Researcher: The target is a DUF2577 family protein from Clostridium, possibly just one domain of it: MNKEDNPFYTLASYLAPKDTVQNVVLGKVTSVSPLLISCNGIQLDKEDLRINKDLLRNTQRKVKINGNTVNGSLNMQDGTIENLENVFNLGSTVVLLTNDNQKFYLICEVI

The starting minibinder is: SIYNSSMDAELAAAAERVIENGSEEELRRQLLKLLNRIRLLLKNIRKVERRVKESGSEEDEEELKYLKEQYRIVFEILFRVIVKLLSQ

Modeller: Every structure and binding effect discussed here is computed, not measured.

Researcher: Binder Y71 and L78 both rest against target Y9, and Y71 also hydrogen-bonds to it and touches target K3. Would Y71→M/L78→Y help or hurt?

Modeller: Hurt, by prediction, and the complex cannot be placed reliably. Methionine lacks the hydroxyl for that bond, while tyrosine may crowd the space leucine fills.

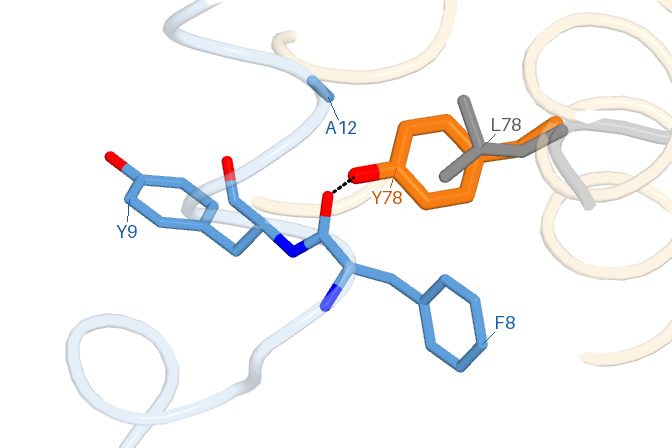
L78→Y beside target F8, Y9 and A12, with the old side chain gray, the new one orange and the target's residues blue. Dashes in these pictures mark polar contacts in a single prediction; the discussion ignores those that don't recur across predictions.

Researcher: Binder R28 hydrogen-bonds to the backbone of target L15, and binder L40 lies on target I42. Suppose R28→E/L40→V were introduced. What would happen to binding?

Modeller: It is expected to weaken, with no dependable pose. Glutamate cannot donate a hydrogen bond as arginine does, and the shorter valine may fall short of I42.

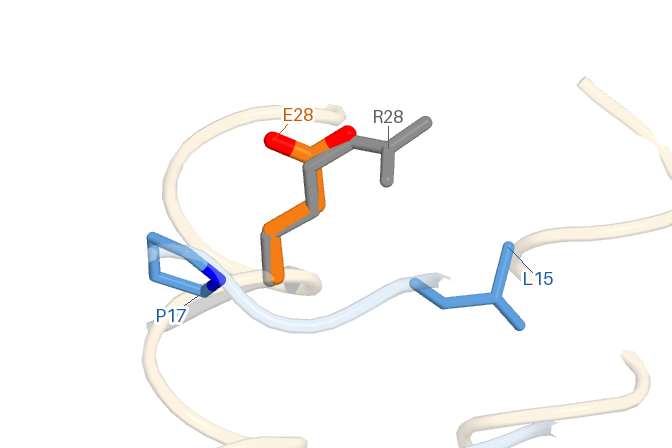
R28→E, overlaid on the earlier pose, near target L15 and P17.

Researcher: Binder K47 forms salt bridges with target D45 and D48, and binder F79 meets target F8. After K47→P/F79→A, does binding go down?

Modeller: Yes, predicted binding falls and the pose is uncertain. Proline removes the charge and may disrupt the binder's second helix, while alanine gives up an aromatic contact.

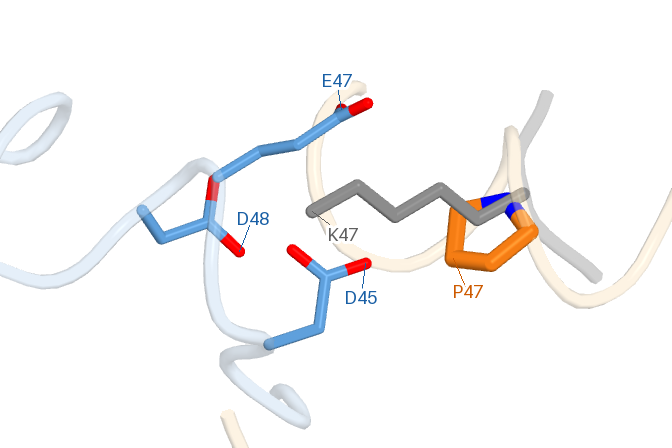
K47→P, overlaid on the earlier pose, near target D45, E47 and D48.

Researcher: Binder I2 and R72 have no consistent contact with the target. Would I2→V/R72→A help or hurt?

Modeller: Neither, really, in the prediction. The replacements also make no lasting contact, which probably explains it. The starting design remains the current lead.

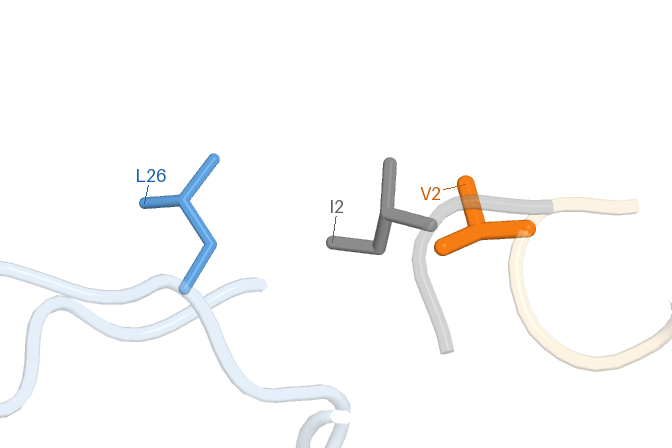
I2→V, shown with target L26.

Researcher: The backbone of binder N36 hydrogen-bonds to target Q102, and K47 has its salt bridges. Suppose we take N36→D/K47→F?

Modeller: Predicted binding weakens, and no convincing complex emerges. Both mutations make the binder more negative, which may suit it poorly near target D100, D45 and D48.

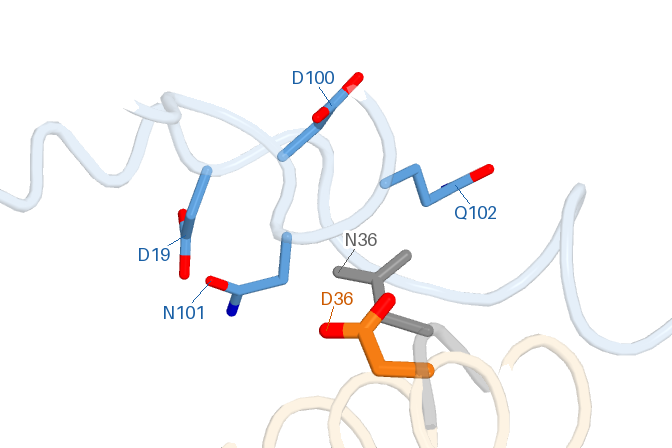
N36→D near target D19, D100, N101 and Q102.

Researcher: Binder L42 touches target K3. Binder N44 sits against target I42 and hydrogen-bonds to the backbone of target Q43. After L42→Q/N44→K, does binding go down?

Modeller: No, it is predicted to rise, and this variant becomes the current lead. K44 keeps the asparagine's contacts and adds salt bridges to target D45 and D48, while Q42 only grazes target E4 and Y9. Binder K47 trades target D48 for E47, and binder Y66 gains a hydrogen bond to the backbone of target G41. Extra positive charge at the acidic patch is a plausible reason, though neither mutation is seen alone.

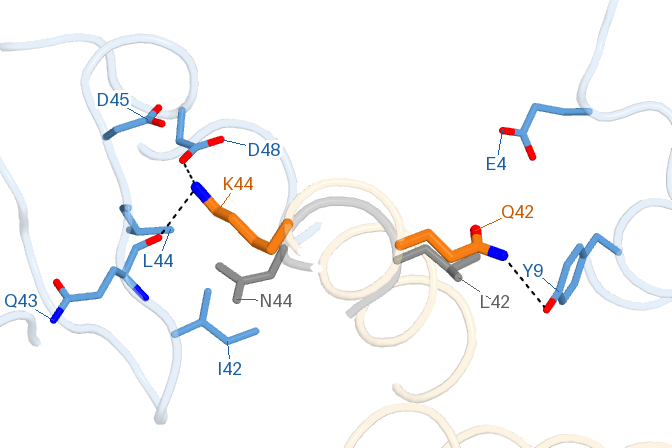
L42→Q/N44→K with target E4, Y9, I42, Q43, D45 and D48.

Researcher: In this lead, binder Y71 hydrogen-bonds to target Y9, and binder L78 contacts target F8 and Y9. Would Y71→W/L78→V help or hurt?

Modeller: Hurt, according to the model, which finds no reliable placement. Tryptophan may be unable to reproduce the hydroxyl's bond, and valine is smaller and less suited to a helix than leucine.

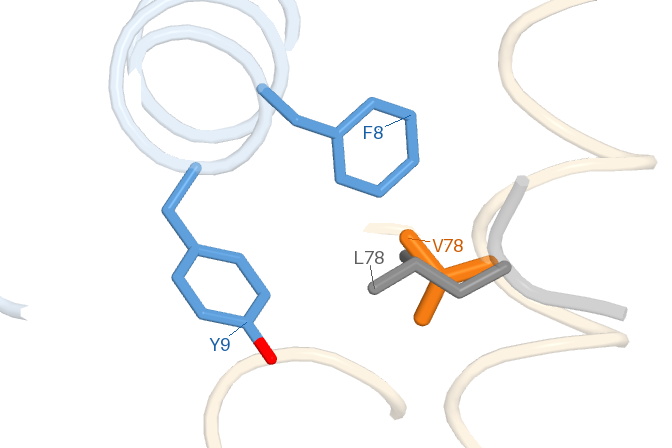
L78→V beside target F8 and Y9.

Researcher: Binder L31 nestles against target A12, L15 and A16, and Y66 has its bond to target G41. Suppose L31→F/Y66→H were introduced?

Modeller: Binding is expected to weaken greatly, with the pose left unresolved. A rigid ring may not fit so close to the target's helix, and histidine may be too short to reach G41.

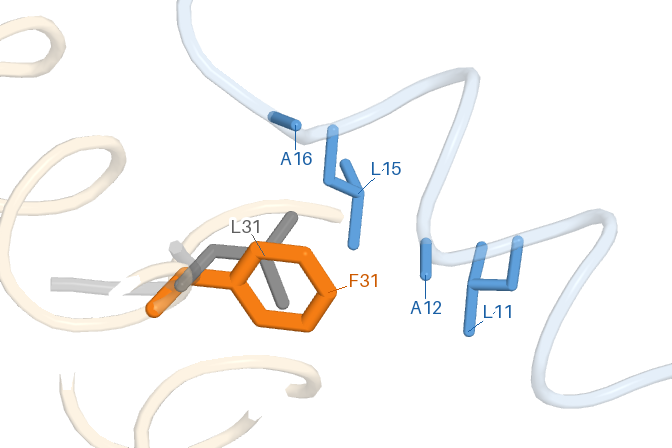
L31→F beside target L11, A12, L15 and A16.

Researcher: Binder L32 covers target A16 and P17, and binder R39 hydrogen-bonds to target S13. After L32→Q/R39→Q, does binding go down?

Modeller: Yes, sharply in the prediction, and no trustworthy pose remains. Glutamine at 32 would put a polar group on a nonpolar patch, and at 39 it lacks arginine's reach and charge.

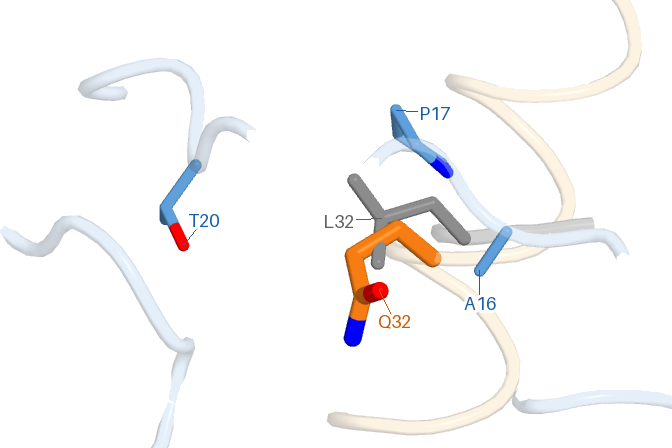
L32→Q near target A16, P17 and T20.

Researcher: Binder L35 lies against target A12 and S13, while Q42 just brushes target E4 and Y9. Would L35→H/Q42→S help or hurt?

Modeller: Neither, as computed, so the current lead stays. H35 still contacts A12, and S42 has no regular partner. Binder R39 loses its bond to S13 but meets target Q102, and binder I82 reaches target L11, so losses and gains may cancel.

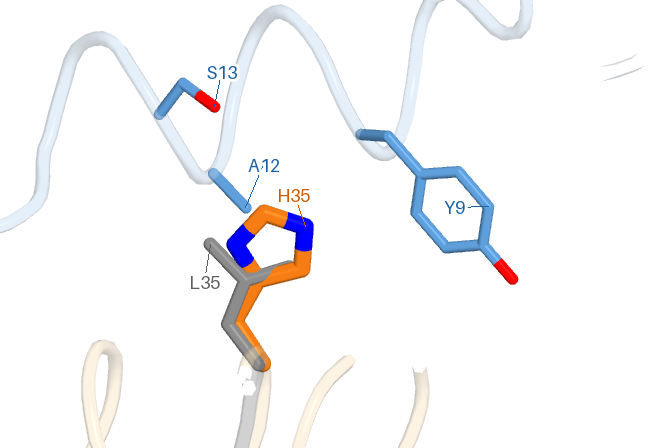
L35→H beside target Y9, A12 and S13.

Researcher: Binder M7 rests on target N40, and binder R29 skims target P17. Suppose M7→Y/R29→Y were introduced?

Modeller: Predicted binding improves greatly, making this the current lead. Y7 keeps the N40 contact, Y29 settles against target V21, and binder I2 picks up target Q43. Broad rings may cover these target loops better than flexible chains do, though the modest contact changes explain the size of the gain only partly.

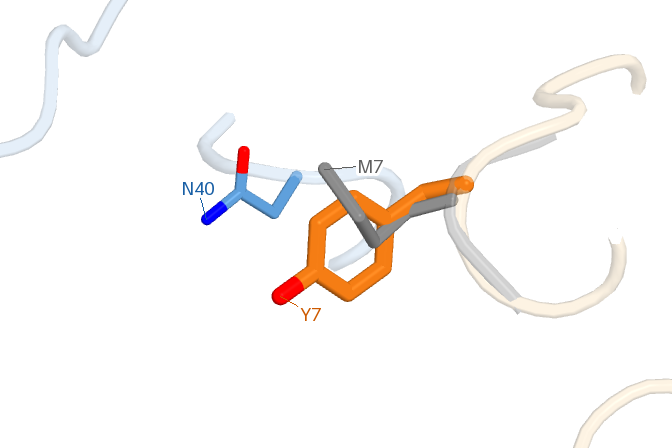
M7→Y beside target N40.

Researcher: Binder I2 now touches target G41 and Q43, and binder L40 touches target I42 and F104. After I2→Q/L40→F, does binding go down?

Modeller: Yes, the model has it dropping. Q2 loses its hold on the target, while F40 keeps leucine's partners and adds target L44, D48 and Q102. More contact need not mean a better fit: the ring may crowd this site, or losing I2's contacts may outweigh any gain.

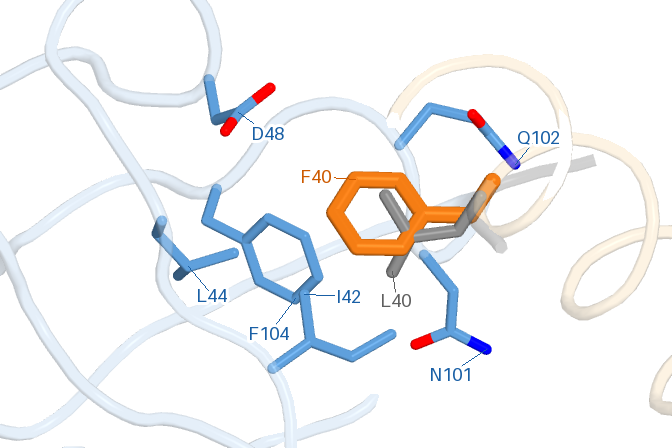
L40→F among target I42, L44, D48, Q102 and F104.

Researcher: Binder Q42 leans on target K3 in the current lead, and L40 on target I42 and F104. Would L40→V/Q42→Y help or hurt?

Modeller: Hurt badly, by prediction, leaving no credible pose. Valine at 40 again appears in a weaker variant, perhaps because it underfills the hydrophobic site, but the tyrosine's share cannot be separated.

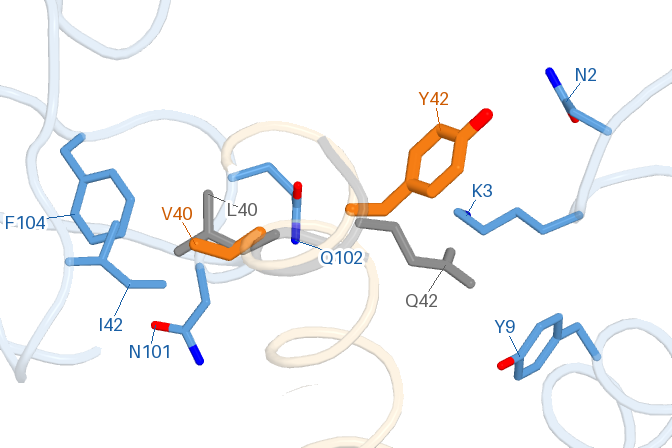
L40→V/Q42→Y, overlaid on the earlier pose, with target K3, Y9, I42 and F104.

Researcher: Binder K43 forms a salt bridge with target D48, and L78 sits against target F8 and Y9. Suppose we take K43→L/L78→F?

Modeller: Expected binding weakens a great deal. L43 only brushes D48 and cannot pair with its charge. F78 adds target A12, but binder I82 loses that contact and R39 loses its bond to target S13. The missing salt bridge and a ring displacing its neighbours could both contribute.

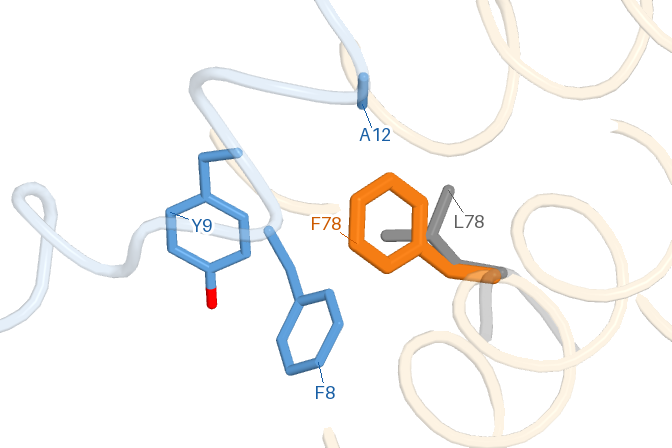
L78→F beside target F8, Y9 and A12.

Researcher: Binder R28 now rests on target P17, and Y29 on target V21. After R28→W/Y29→F, does binding go down?

Modeller: Yes, steeply in the model, and the pose is unreliable. Tryptophan swaps a flexible, charged chain for a bulky ring that may not fit. Phenylalanine removes only a hydroxyl, though that could matter too.

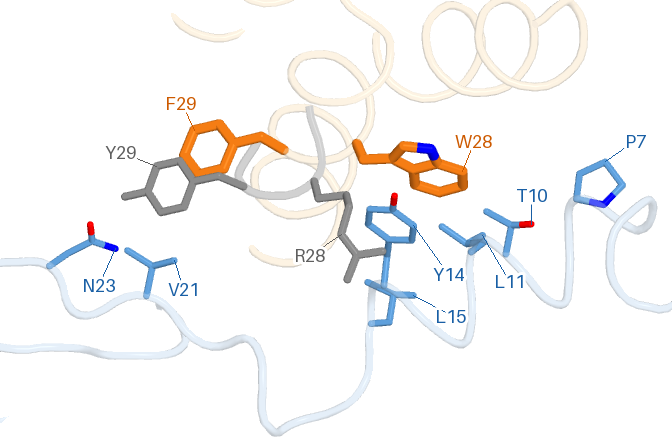
R28→W/Y29→F with target L11, Y14, L15 and V21.

Researcher: Binder K44 contacts target I42, bonds to the backbone of target Q43 and pairs with target D45 and D48. Binder L67 grazes target I42. Would K44→Q/L67→H help or hurt?

Modeller: Hurt, as predicted. Both new residues touch I42, but Q44 makes neither the hydrogen bond nor the salt bridges. Binder K47 regains D48, apparently without making up the loss, which fits the idea that charge at 44 matters.

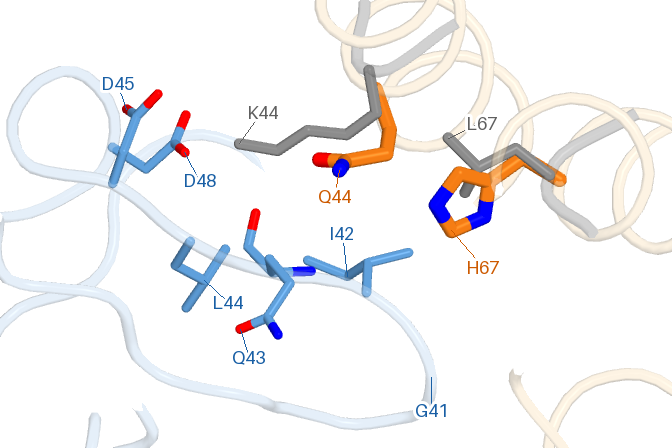
K44→Q/L67→H with target I42, Q43, D45 and D48.

Researcher: Binder N36 touches target D100, bonds to its backbone, and bonds through its own backbone to target Q102. Q42 touches target K3. Suppose N36→H/Q42→F were introduced?

Modeller: Predicted binding changes little, and the current lead stays. H36 loses the bond to D100 but lies against it and target N101, keeping the Q102 bond. F42 shifts to target M1. Position 42 seems fairly tolerant, which points toward L40→V as the problem in L40→V/Q42→Y.

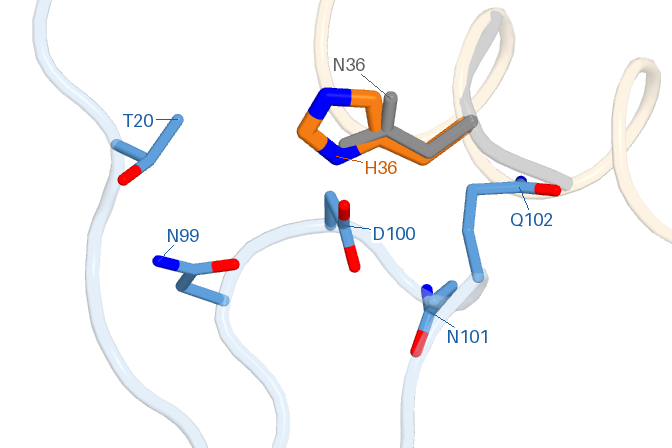
N36→H beside target D100, N101 and Q102.

Researcher: Binder Y29 rests on target V21, and binder L85 has no regular target contact. After Y29→E/L85→K, does binding go down?

Modeller: Yes, computed binding falls. E29 leaves V21 and only skims target P17, while K85 brushes target L15. Binder R37 and L41 also lose target I42, and binder F75 loses target F8. Glutamate is probably a poor substitute for a ring on nonpolar V21.

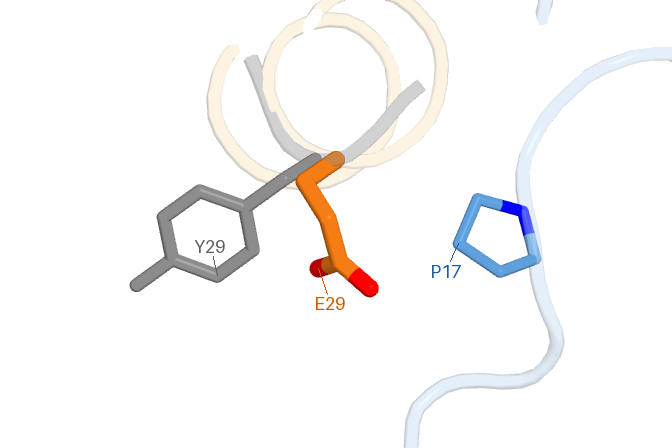
Y29→E near target P17, with the old binder overlaid on the new pose.

Researcher: Binder N36 has its bonds to target D100 and Q102, and L67 makes glancing contact with target I42. Would N36→Q/L67→Y help or hurt?

Modeller: Help, by prediction, and this becomes the current lead. Q36 keeps those bonds and adds a hydrogen bond to target N101. Y67 lies against I42 and bonds to the backbone of target Q43. Both longer side chains seem to reach new partners, so neither gets sole credit.

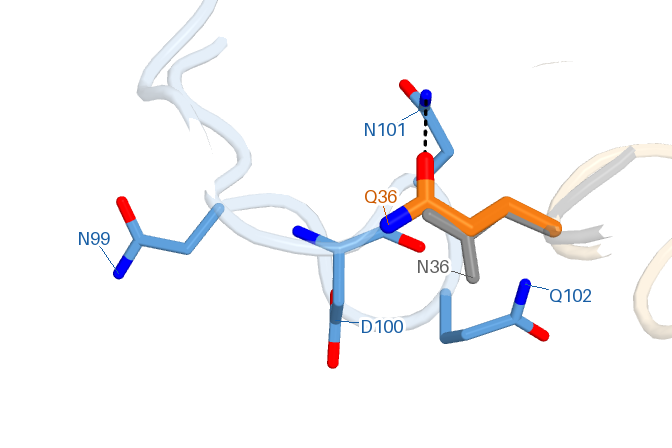
N36→Q beside target N99, D100, N101 and Q102.

Researcher: Which design is best overall?

Modeller: That one, carrying M7→Y/R29→Y/N36→Q/L42→Q/N44→K/L67→Y. Its interface is modelled with confidence, and its predicted binding is far better than the start's.

Its sequence is: SIYNSSYDAELAAAAERVIENGSEEELRYQLLKLLQRIRLLQKKIRKVERRVKESGSEEDEEELKYYKEQYRIVFEILFRVIVKLLSQ

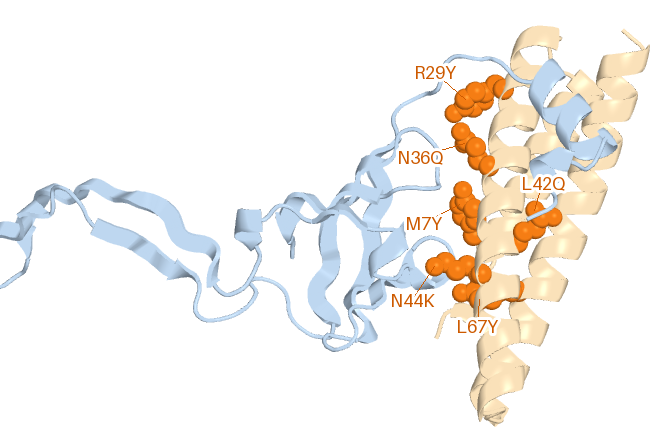
The final complex, with the target pale blue, the binder pale orange and side chains that differ from the start as orange spheres.

Researcher: What does this target want from a binder?

Modeller: Mutations come in pairs here, so single preferences are inferences. Along the target's F8 to P17 stretch, the predictions favor binder leucines at 31, 32 and 78, with F79 against target F8 and with R28 and Y71 supplying hydrogen bonds. They favor leucine at binder 40 against target I42 and F104, and lysines at binder 43, 44 and 47 facing target D45, E47 and D48.

At the target's loops, they favor binder tyrosines at 7, 29, 66 and 67, and a neutral hydrogen-bonding side chain at 36, preferably glutamine. Binder 42 looks permissive. They disfavor enlarging or shrinking the well-fitted leucines, removing the lysines' charge, putting proline in the binding helix, and placing acidic residues at binder 28, 29 or 36.